# Mutating a minibinder against GspF

The binder covered a largely helical surface of the bacterial general secretion pathway protein GspF, where leucines, phenylalanines and prolines lay among many acidic side chains.

Target sequence: MSLRRARSVDEYVEWVRQAVFEVDDLRDCLEYESEDLATFPAFLDPLEAGIKAIYTAMKDGSYAFGREDLPFMDLAGKYAEEIPFHTLLKQINETHRRGIDVGGDDA

Starting binder, 92 residues: GEEEEEEEEEELFMAIIQILKARRLGRQLDDAIEEAKEEEEAEVDVEEFKEMYGELKNVLENMKASEKMRKEFEELIEEVGEKLEELEELVQ

Backbone model:
Amino acid sequence: MSLRRARSVDEYVEWVRQAVFEVDDLRDCLEYESEDLATFPAFLDPLEAGIKAIYTAMKDGSYAFGREDLPFMDLAGKYAEEIPFHTLLKQINETHRRGIDVGGDDA
Amino acid sequence: GEEEEEEEEEELFMAIIQILKARRLGRQLDDAIEEAKEEEEAEVDVEEFKEMYGELKNVLENMKASEKMRKEFEELIEEVGEKLEELEELVQ
Repeated sequence: MSLRRARSVDEYVEWVRQAVFEVDDLRDCLEYESEDLATFPAFLDPLEAGIKAIYTAMKDGSYAFGREDLPFMDLAGKYAEEIPFHTLLKQINETHRRGIDVGGDDA
Repeated sequence: GEEEEEEEEEELFMAIIQILKARRLGRQLDDAIEEAKEEEEAEVDVEEFKEMYGELKNVLENMKASEKMRKEFEELIEEVGEKLEELEELVQ
């Protein structure tokens, strides 16, 4: 099954902004409930940093599409069951690798 | 002992994740309901939402968490179910 890709630059930027919101929300919830946890998950800091780096690059104009997975995708795949928004990350990555979905087939 | 405490921490963590999944599904349903009310040709995948809801209910049956966490999760699942019913009414 093909993953959905963003249909416009504006939608793509919005998806990344949503991913920033979701990772902040995950951290906030874990921090709120953490009085009973010994440690935070090891994936959280690198996942957050990777997502925010992409958003920052989009805002300052340095972001570029590429053929390789975004840096955080290994973590997202390994910890998919622990990331409530992992499908959003996969959609962002598919758009990164294949570009905006303008309705044409990919060659 | 020490082994028991580690199991309780893992159960707490997974309960938090399931609660977050339920909250996210609730938000997705809210968005779908708003879209269905505003657009007659809204593309809403009700069957996918029903599958996600069923998965959360199954998790509740097997959840090993504090009474507080289980109650919170159960309330969220009930809210999700009500929203799913509302969505089904809008799209039929």

All structures and binding effects described here were computed, and none were measured. Each design mutated the best binder so far, called the baseline, and was compared with it.

## Design 1: leucine 20 to proline

Leucine 20 to proline strengthened predicted binding. The starting binder had no reliable placement on GspF, whereas Pro20, in helix 1, settled against target Leu26, Cys29 and Pro84. Proline usually strains a helix, but its compact ring may have suited this nonpolar patch. The mutation was kept.

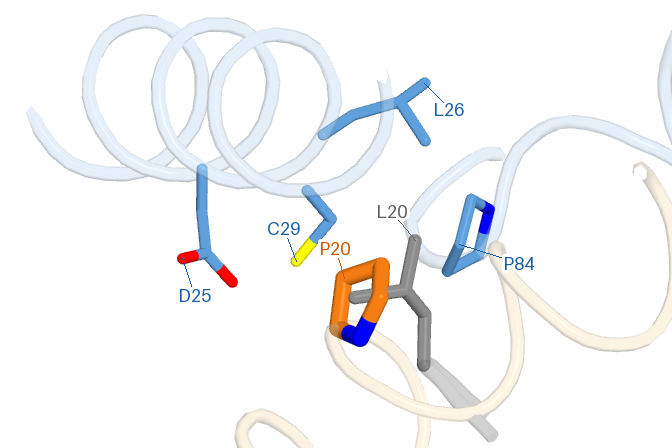
Leucine 20 to proline, with the old side chain gray, the new one orange, and target Asp25, Leu26, Cys29 and Pro84 blue. These views use one predicted model apiece and draw its polar contacts as dashes; some don't hold up in repeat predictions, and the text doesn't count them.

## Design 2: methionine 69 to valine

Methionine 69 to valine: no change in predicted binding. Both side chains rested against target Glu33 from helix 3, suggesting that length mattered little there. Methionine stayed.

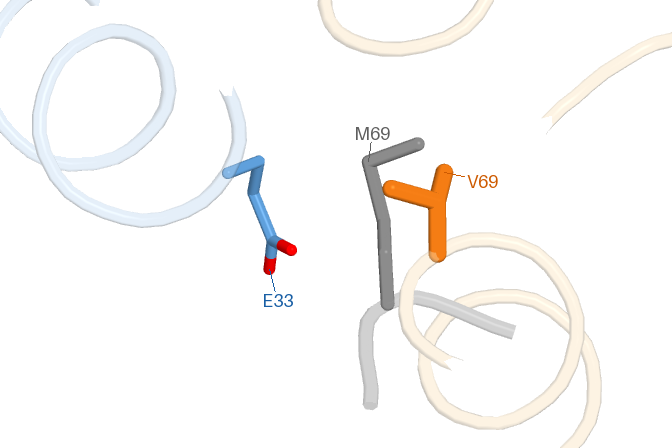
Methionine 69 to valine beside target Glu33.

## Design 3: phenylalanine 13 to tyrosine, glutamate 48 to tyrosine

What this pair produced was tighter predicted binding. In helix 1, Phe13 had contacted target Leu30, Leu37, Pro41, Phe43 and Glu82. Tyr13 retained Leu30, Pro41 and Glu82 and added a hydrogen bond to the Glu82 backbone. Position 48, in helix 2, made no lasting contact before or after. The hydrogen bond was the likelier cause, though the mutations were not separated. Both were kept.

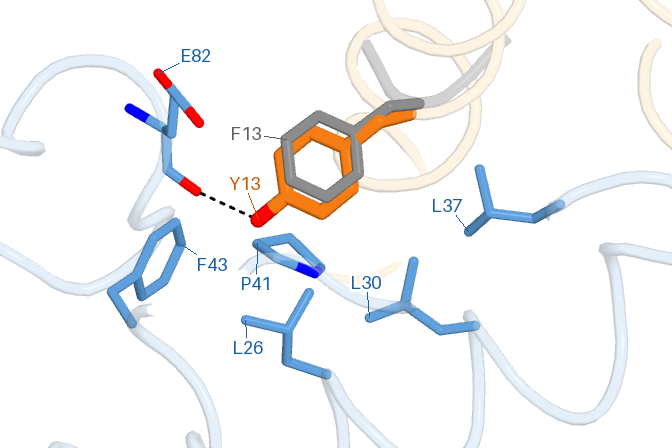
Phenylalanine 13 to tyrosine among target Leu30, Leu37, Pro41, Phe43 and Glu82.

## Design 4: isoleucine 16 to tryptophan

The short version for isoleucine 16 to tryptophan: much worse predicted binding. Ile16, in helix 1, had fitted against target Cys29, Leu30, Glu33 and Ser34. With tryptophan the binder could not be placed reliably, probably because the large ring overfilled a snug site. Isoleucine stayed.

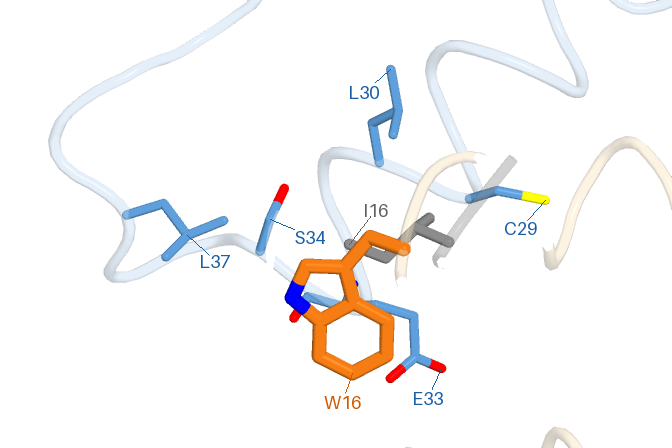
Isoleucine 16 to tryptophan beside target Cys29, Leu30, Glu33 and Ser34.

## Design 5: leucine 12 to phenylalanine, tyrosine 13 to methionine, isoleucine 17 to lysine, glutamate 72 to tyrosine

The outcome of these mutations was a large predicted loss of binding, with no dependable bound arrangement. Binder Leu12 had contacted target Leu37, Ile17 had lain against target Leu26 and Glu82, and Glu72 had sat near target Glu33. Losing the Tyr13 hydrogen bond or forcing a charge against target Leu26 could each have hurt, but neither was isolated. The baseline stood.

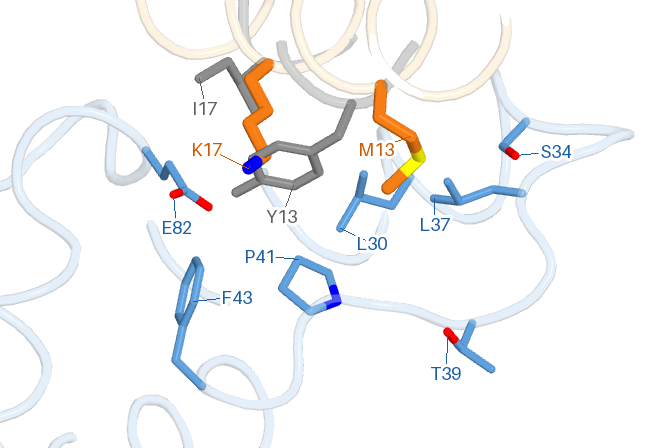
Tyrosine 13 to methionine and isoleucine 17 to lysine, overlaid on the earlier pose, with target Leu30, Leu37, Pro41 and Glu82.

## Design 6: lysine 68 to tyrosine, glutamate 72 to histidine

With these helix 3 mutations, binding was expected to decrease relative to the baseline. Position 68 leaned on target Tyr32 either way. His72 removed a negative charge near target Glu33 and formed no stable contact. Relieving repulsion would normally help, so the contacts did not explain the loss. Neither mutation was kept.

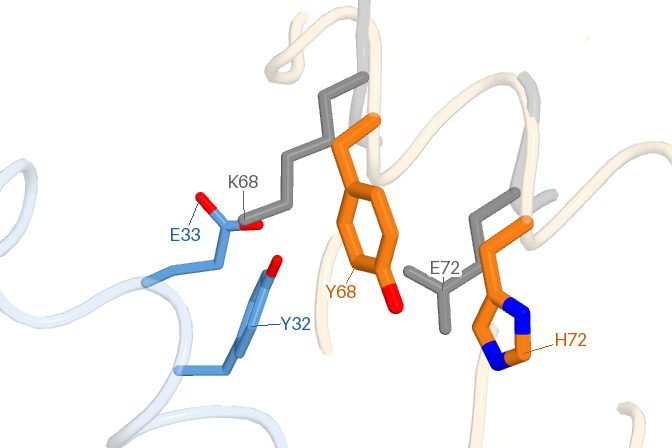
Lysine 68 to tyrosine and glutamate 72 to histidine, with target Tyr32 and Glu33.

## Design 7: arginine 24 to phenylalanine

Arginine 24 to phenylalanine strengthened modelled binding. This helix 1 position gave up a salt bridge to target Glu22 but still lay against Glu22, Phe85 and Leu88, a partly hydrophobic site that plausibly preferred an aromatic ring. Binder Arg27 gained a salt bridge to target Asp25, and the Tyr13 hydrogen bond moved from the backbone of target Glu82 to its side chain. Phe24 joined the baseline.

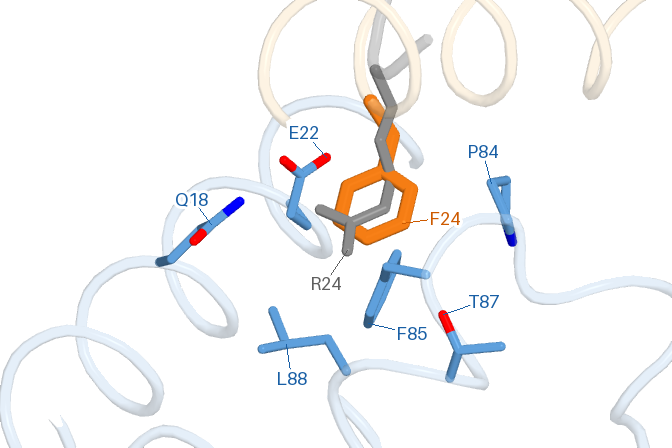
Arginine 24 to phenylalanine beside target Glu22, Phe85 and Leu88.

## Design 8: aspartate 45 to leucine

Aspartate 45 to leucine: a worse binder in the prediction. This loop residue had only grazed target Met1, and leucine found no regular partner. Binder Tyr13 also lost its hydrogen bond to target Glu82, so the effect may have been indirect. Aspartate stayed.

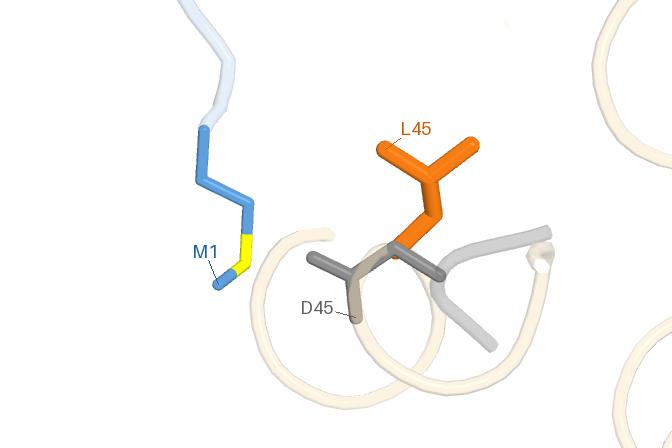
Aspartate 45 to leucine near target Met1.

## Design 9: glutamate 10 to arginine, glutamate 89 to aspartate

These mutations produced tighter computed binding. Neither glutamate had engaged the target steadily, nor did Asp89 in helix 3, but Arg10 in helix 1 formed a salt bridge with target Glu82. Binder Leu12 also reached target Asp36, while Tyr13 lost a contact with target Leu37 and returned its hydrogen bond to the Glu82 backbone. The new charge pair was a plausible cause, though untested alone. Both mutations were carried forward.

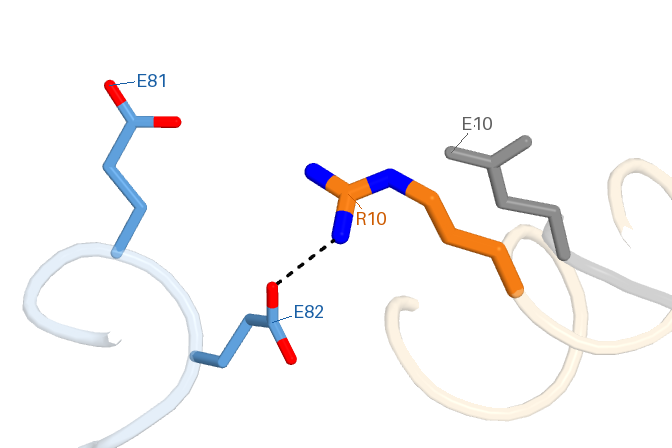
Glutamate 10 to arginine beside target Glu81 and Glu82.

## Design 10: glutamate 34 to lysine, glutamate 35 to arginine, valine 59 to alanine, glutamine 92 to asparagine

The short version for this set: better predicted binding. In helix 1, Glu35 had formed a salt bridge with target Arg4. Arg35 lay against that residue despite their like charges, and binder Asp31 took over the bridge. Positions 34, 59 and 92 had no persistent target contacts in either form. The exchange did not clearly explain the gain, and no single mutation could be credited. All four were kept.

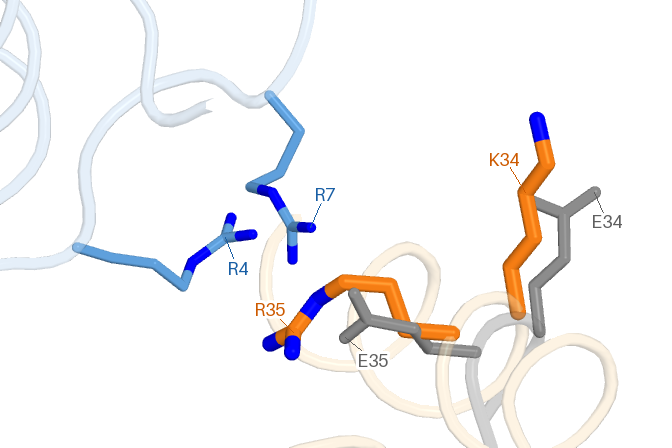
Glutamate 35 to arginine and glutamate 34 to lysine, with target Arg4 and Arg7.

## Design 11: glutamate 51 to serine

The outcome of glutamate 51 to serine was no real change in predicted binding. Neither side chain engaged the target from this helix 2 position. The baseline stood.

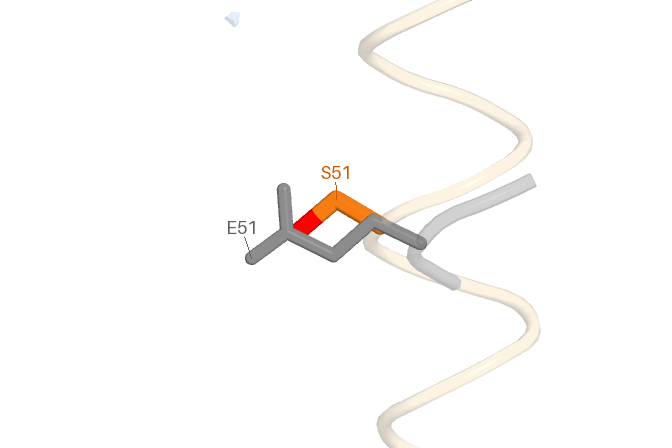
Glutamate 51 to serine, with no target residue near enough to draw.

## Design 12: glutamate 9 to arginine

With glutamate 9 to arginine, binding was expected to stay level with the baseline. Glu9, in helix 1, had contacted target Leu37 and Ala38 and hydrogen-bonded to the Ala38 backbone. Arginine only brushed them, suggesting that those contacts were dispensable. Glutamate stayed.

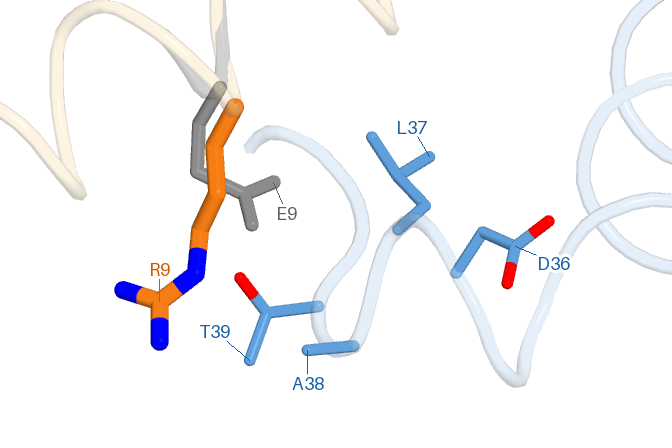
Glutamate 9 to arginine beside target Leu37 and Ala38.

## Design 13: glutamate 55 to aspartate

Glutamate 55 to aspartate left predicted binding unchanged. The mutation preserved the charge at a helix 2 position that had no lasting target contact either way. It was not kept.

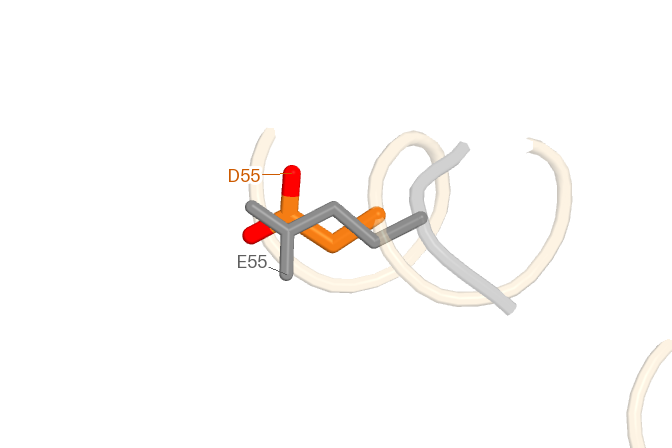
Glutamate 55 to aspartate, with no target residue close enough to show.

## Design 14: arginine 10 to lysine, tyrosine 13 to glutamate, isoleucine 19 to proline, phenylalanine 24 to leucine

These helix 1 mutations together: a far worse predicted binder, with no trustworthy placement. Arg10 and Tyr13 had both held target Glu82, Ile19 had contacted target Cys29, and Phe24 had covered target Glu22, Phe85 and Leu88. Glu13 may have repelled target Glu82, and a proline next to binder Pro20 may have broken the helix, but the causes could not be separated. The set was dropped.

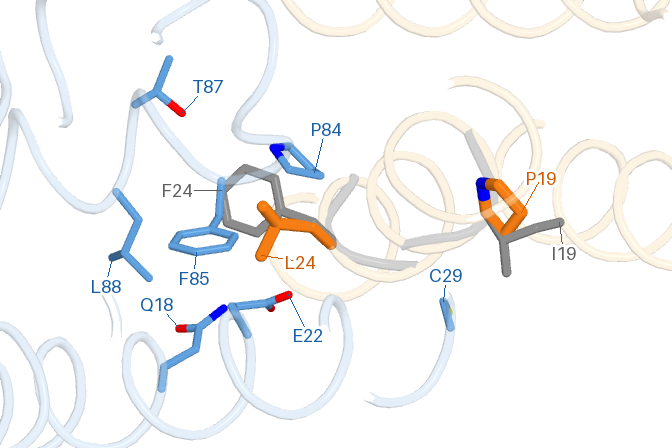
Phenylalanine 24 to leucine and isoleucine 19 to proline, overlaid on the earlier pose, with target Glu22, Cys29, Phe85 and Leu88.

## Design 15: glutamate 9 to leucine, leucine 12 to phenylalanine, phenylalanine 24 to leucine, glutamine 28 to isoleucine

What this set produced was much weaker predicted binding. Contacts thinned along helix 1. Position 9 traded target Leu37 and Ala38 for a glancing touch on Thr39, and position 12 left target Asp36 and Leu37 to skim Glu33. Leu24 kept target Glu22 and Phe85 but missed Leu88, while position 28 lost faint contacts with target Gln18 and Gln91. The bridge from binder Asp31 to target Arg4 also vanished. Hydrophobicity apparently could not substitute for fit, and the baseline stood.

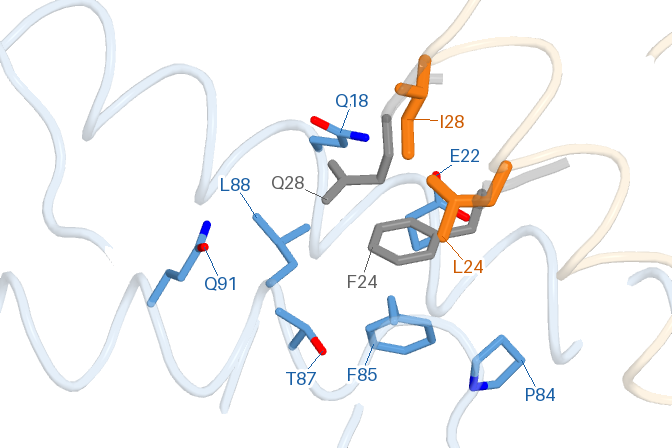
Phenylalanine 24 to leucine and glutamine 28 to isoleucine, with target Gln18, Glu22, Phe85, Leu88 and Gln91.

## Design 16: tyrosine 13 to phenylalanine, glutamine 28 to glutamate, arginine 35 to leucine, tyrosine 48 to lysine

The short version for these mutations: worse expected binding. Phe13 kept the ring's contacts and added target Phe43, but lacked the hydroxyl that had bonded to target Glu82. Leu35 and Asp31 no longer engaged target Arg4, Glu28 only grazed target Gln18, and position 48 lost a light touch on target Thr87. The result fitted a useful role for the polar contacts without isolating any. None of the mutations was kept.

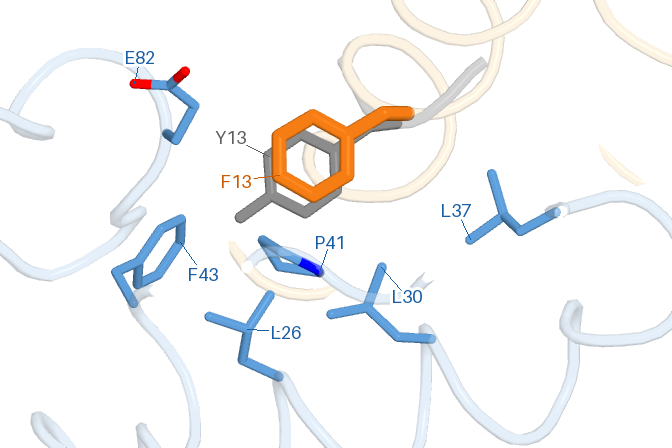
Tyrosine 13 to phenylalanine among target Leu30, Pro41, Phe43 and Glu82.

## Design 17: methionine 69 to lysine

The outcome of methionine 69 to lysine was no real change in computed binding. Simple contact with target Glu33 became a salt bridge, perhaps too exposed to water to add much. Methionine, valine and lysine thus fared alike, and methionine stayed.

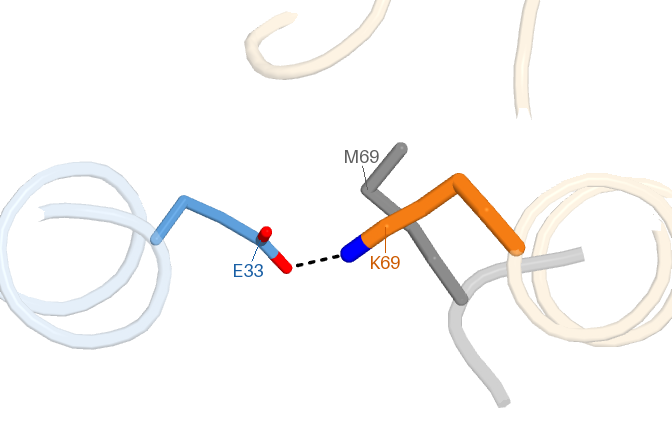
Methionine 69 to lysine beside target Glu33.

## What GspF wanted from a binder

Design 10 was the best overall, with a confidently modelled interface and far better predicted binding than the start. It carried the mutations of designs 1, 3, 7, 9 and 10.

Final sequence: GEEEEEEEERELYMAIIQIPKARFLGRQLDDAIKRAKEEEEAEVDVEYFKEMYGELKNALENMKASEKMRKEFEELIEEVGEKLEELEDLVN

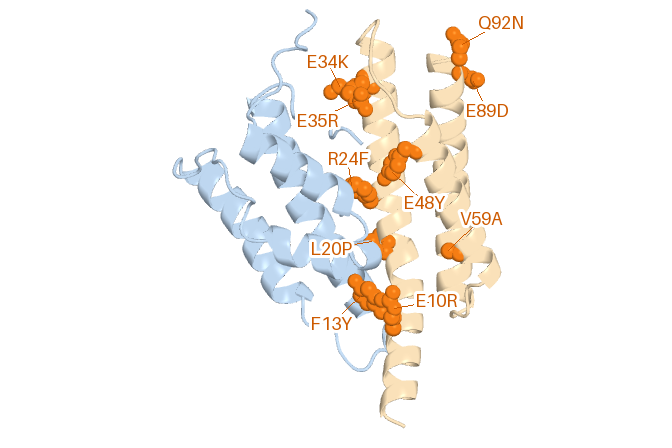
The final complex, with the target pale blue, the binder pale orange, and side chains that differ from the start as orange spheres.

The predictions favored an interface carried by binder helix 1. At its centre, Ile16, Ile17, Ile19 and a compact Pro20 covered target Leu26, Cys29, Leu30 and Pro84. Aromatic rings flanked them: Tyr13, hydrogen-bonded to target Glu82, and Phe24, against target Phe85 and Leu88. Binder Leu12 extended the nonpolar face to target Leu37.

Around this core, the favored design paired binder Arg10 with target Glu82, Arg23 with target Asp25, Arg27 with target Glu22 and Asp25, and Asp31 with target Arg4. Binder positions 9, 51, 55 and 69 tolerated the single mutations tried, without gain.

The predictions disfavored tryptophan at position 16 and leucine at loop position 45, as well as tyrosine 68 combined with histidine 72. Every set that replaced Leu12, Tyr13 or Phe24 also fared worse, although those losses could not be assigned to individual mutations.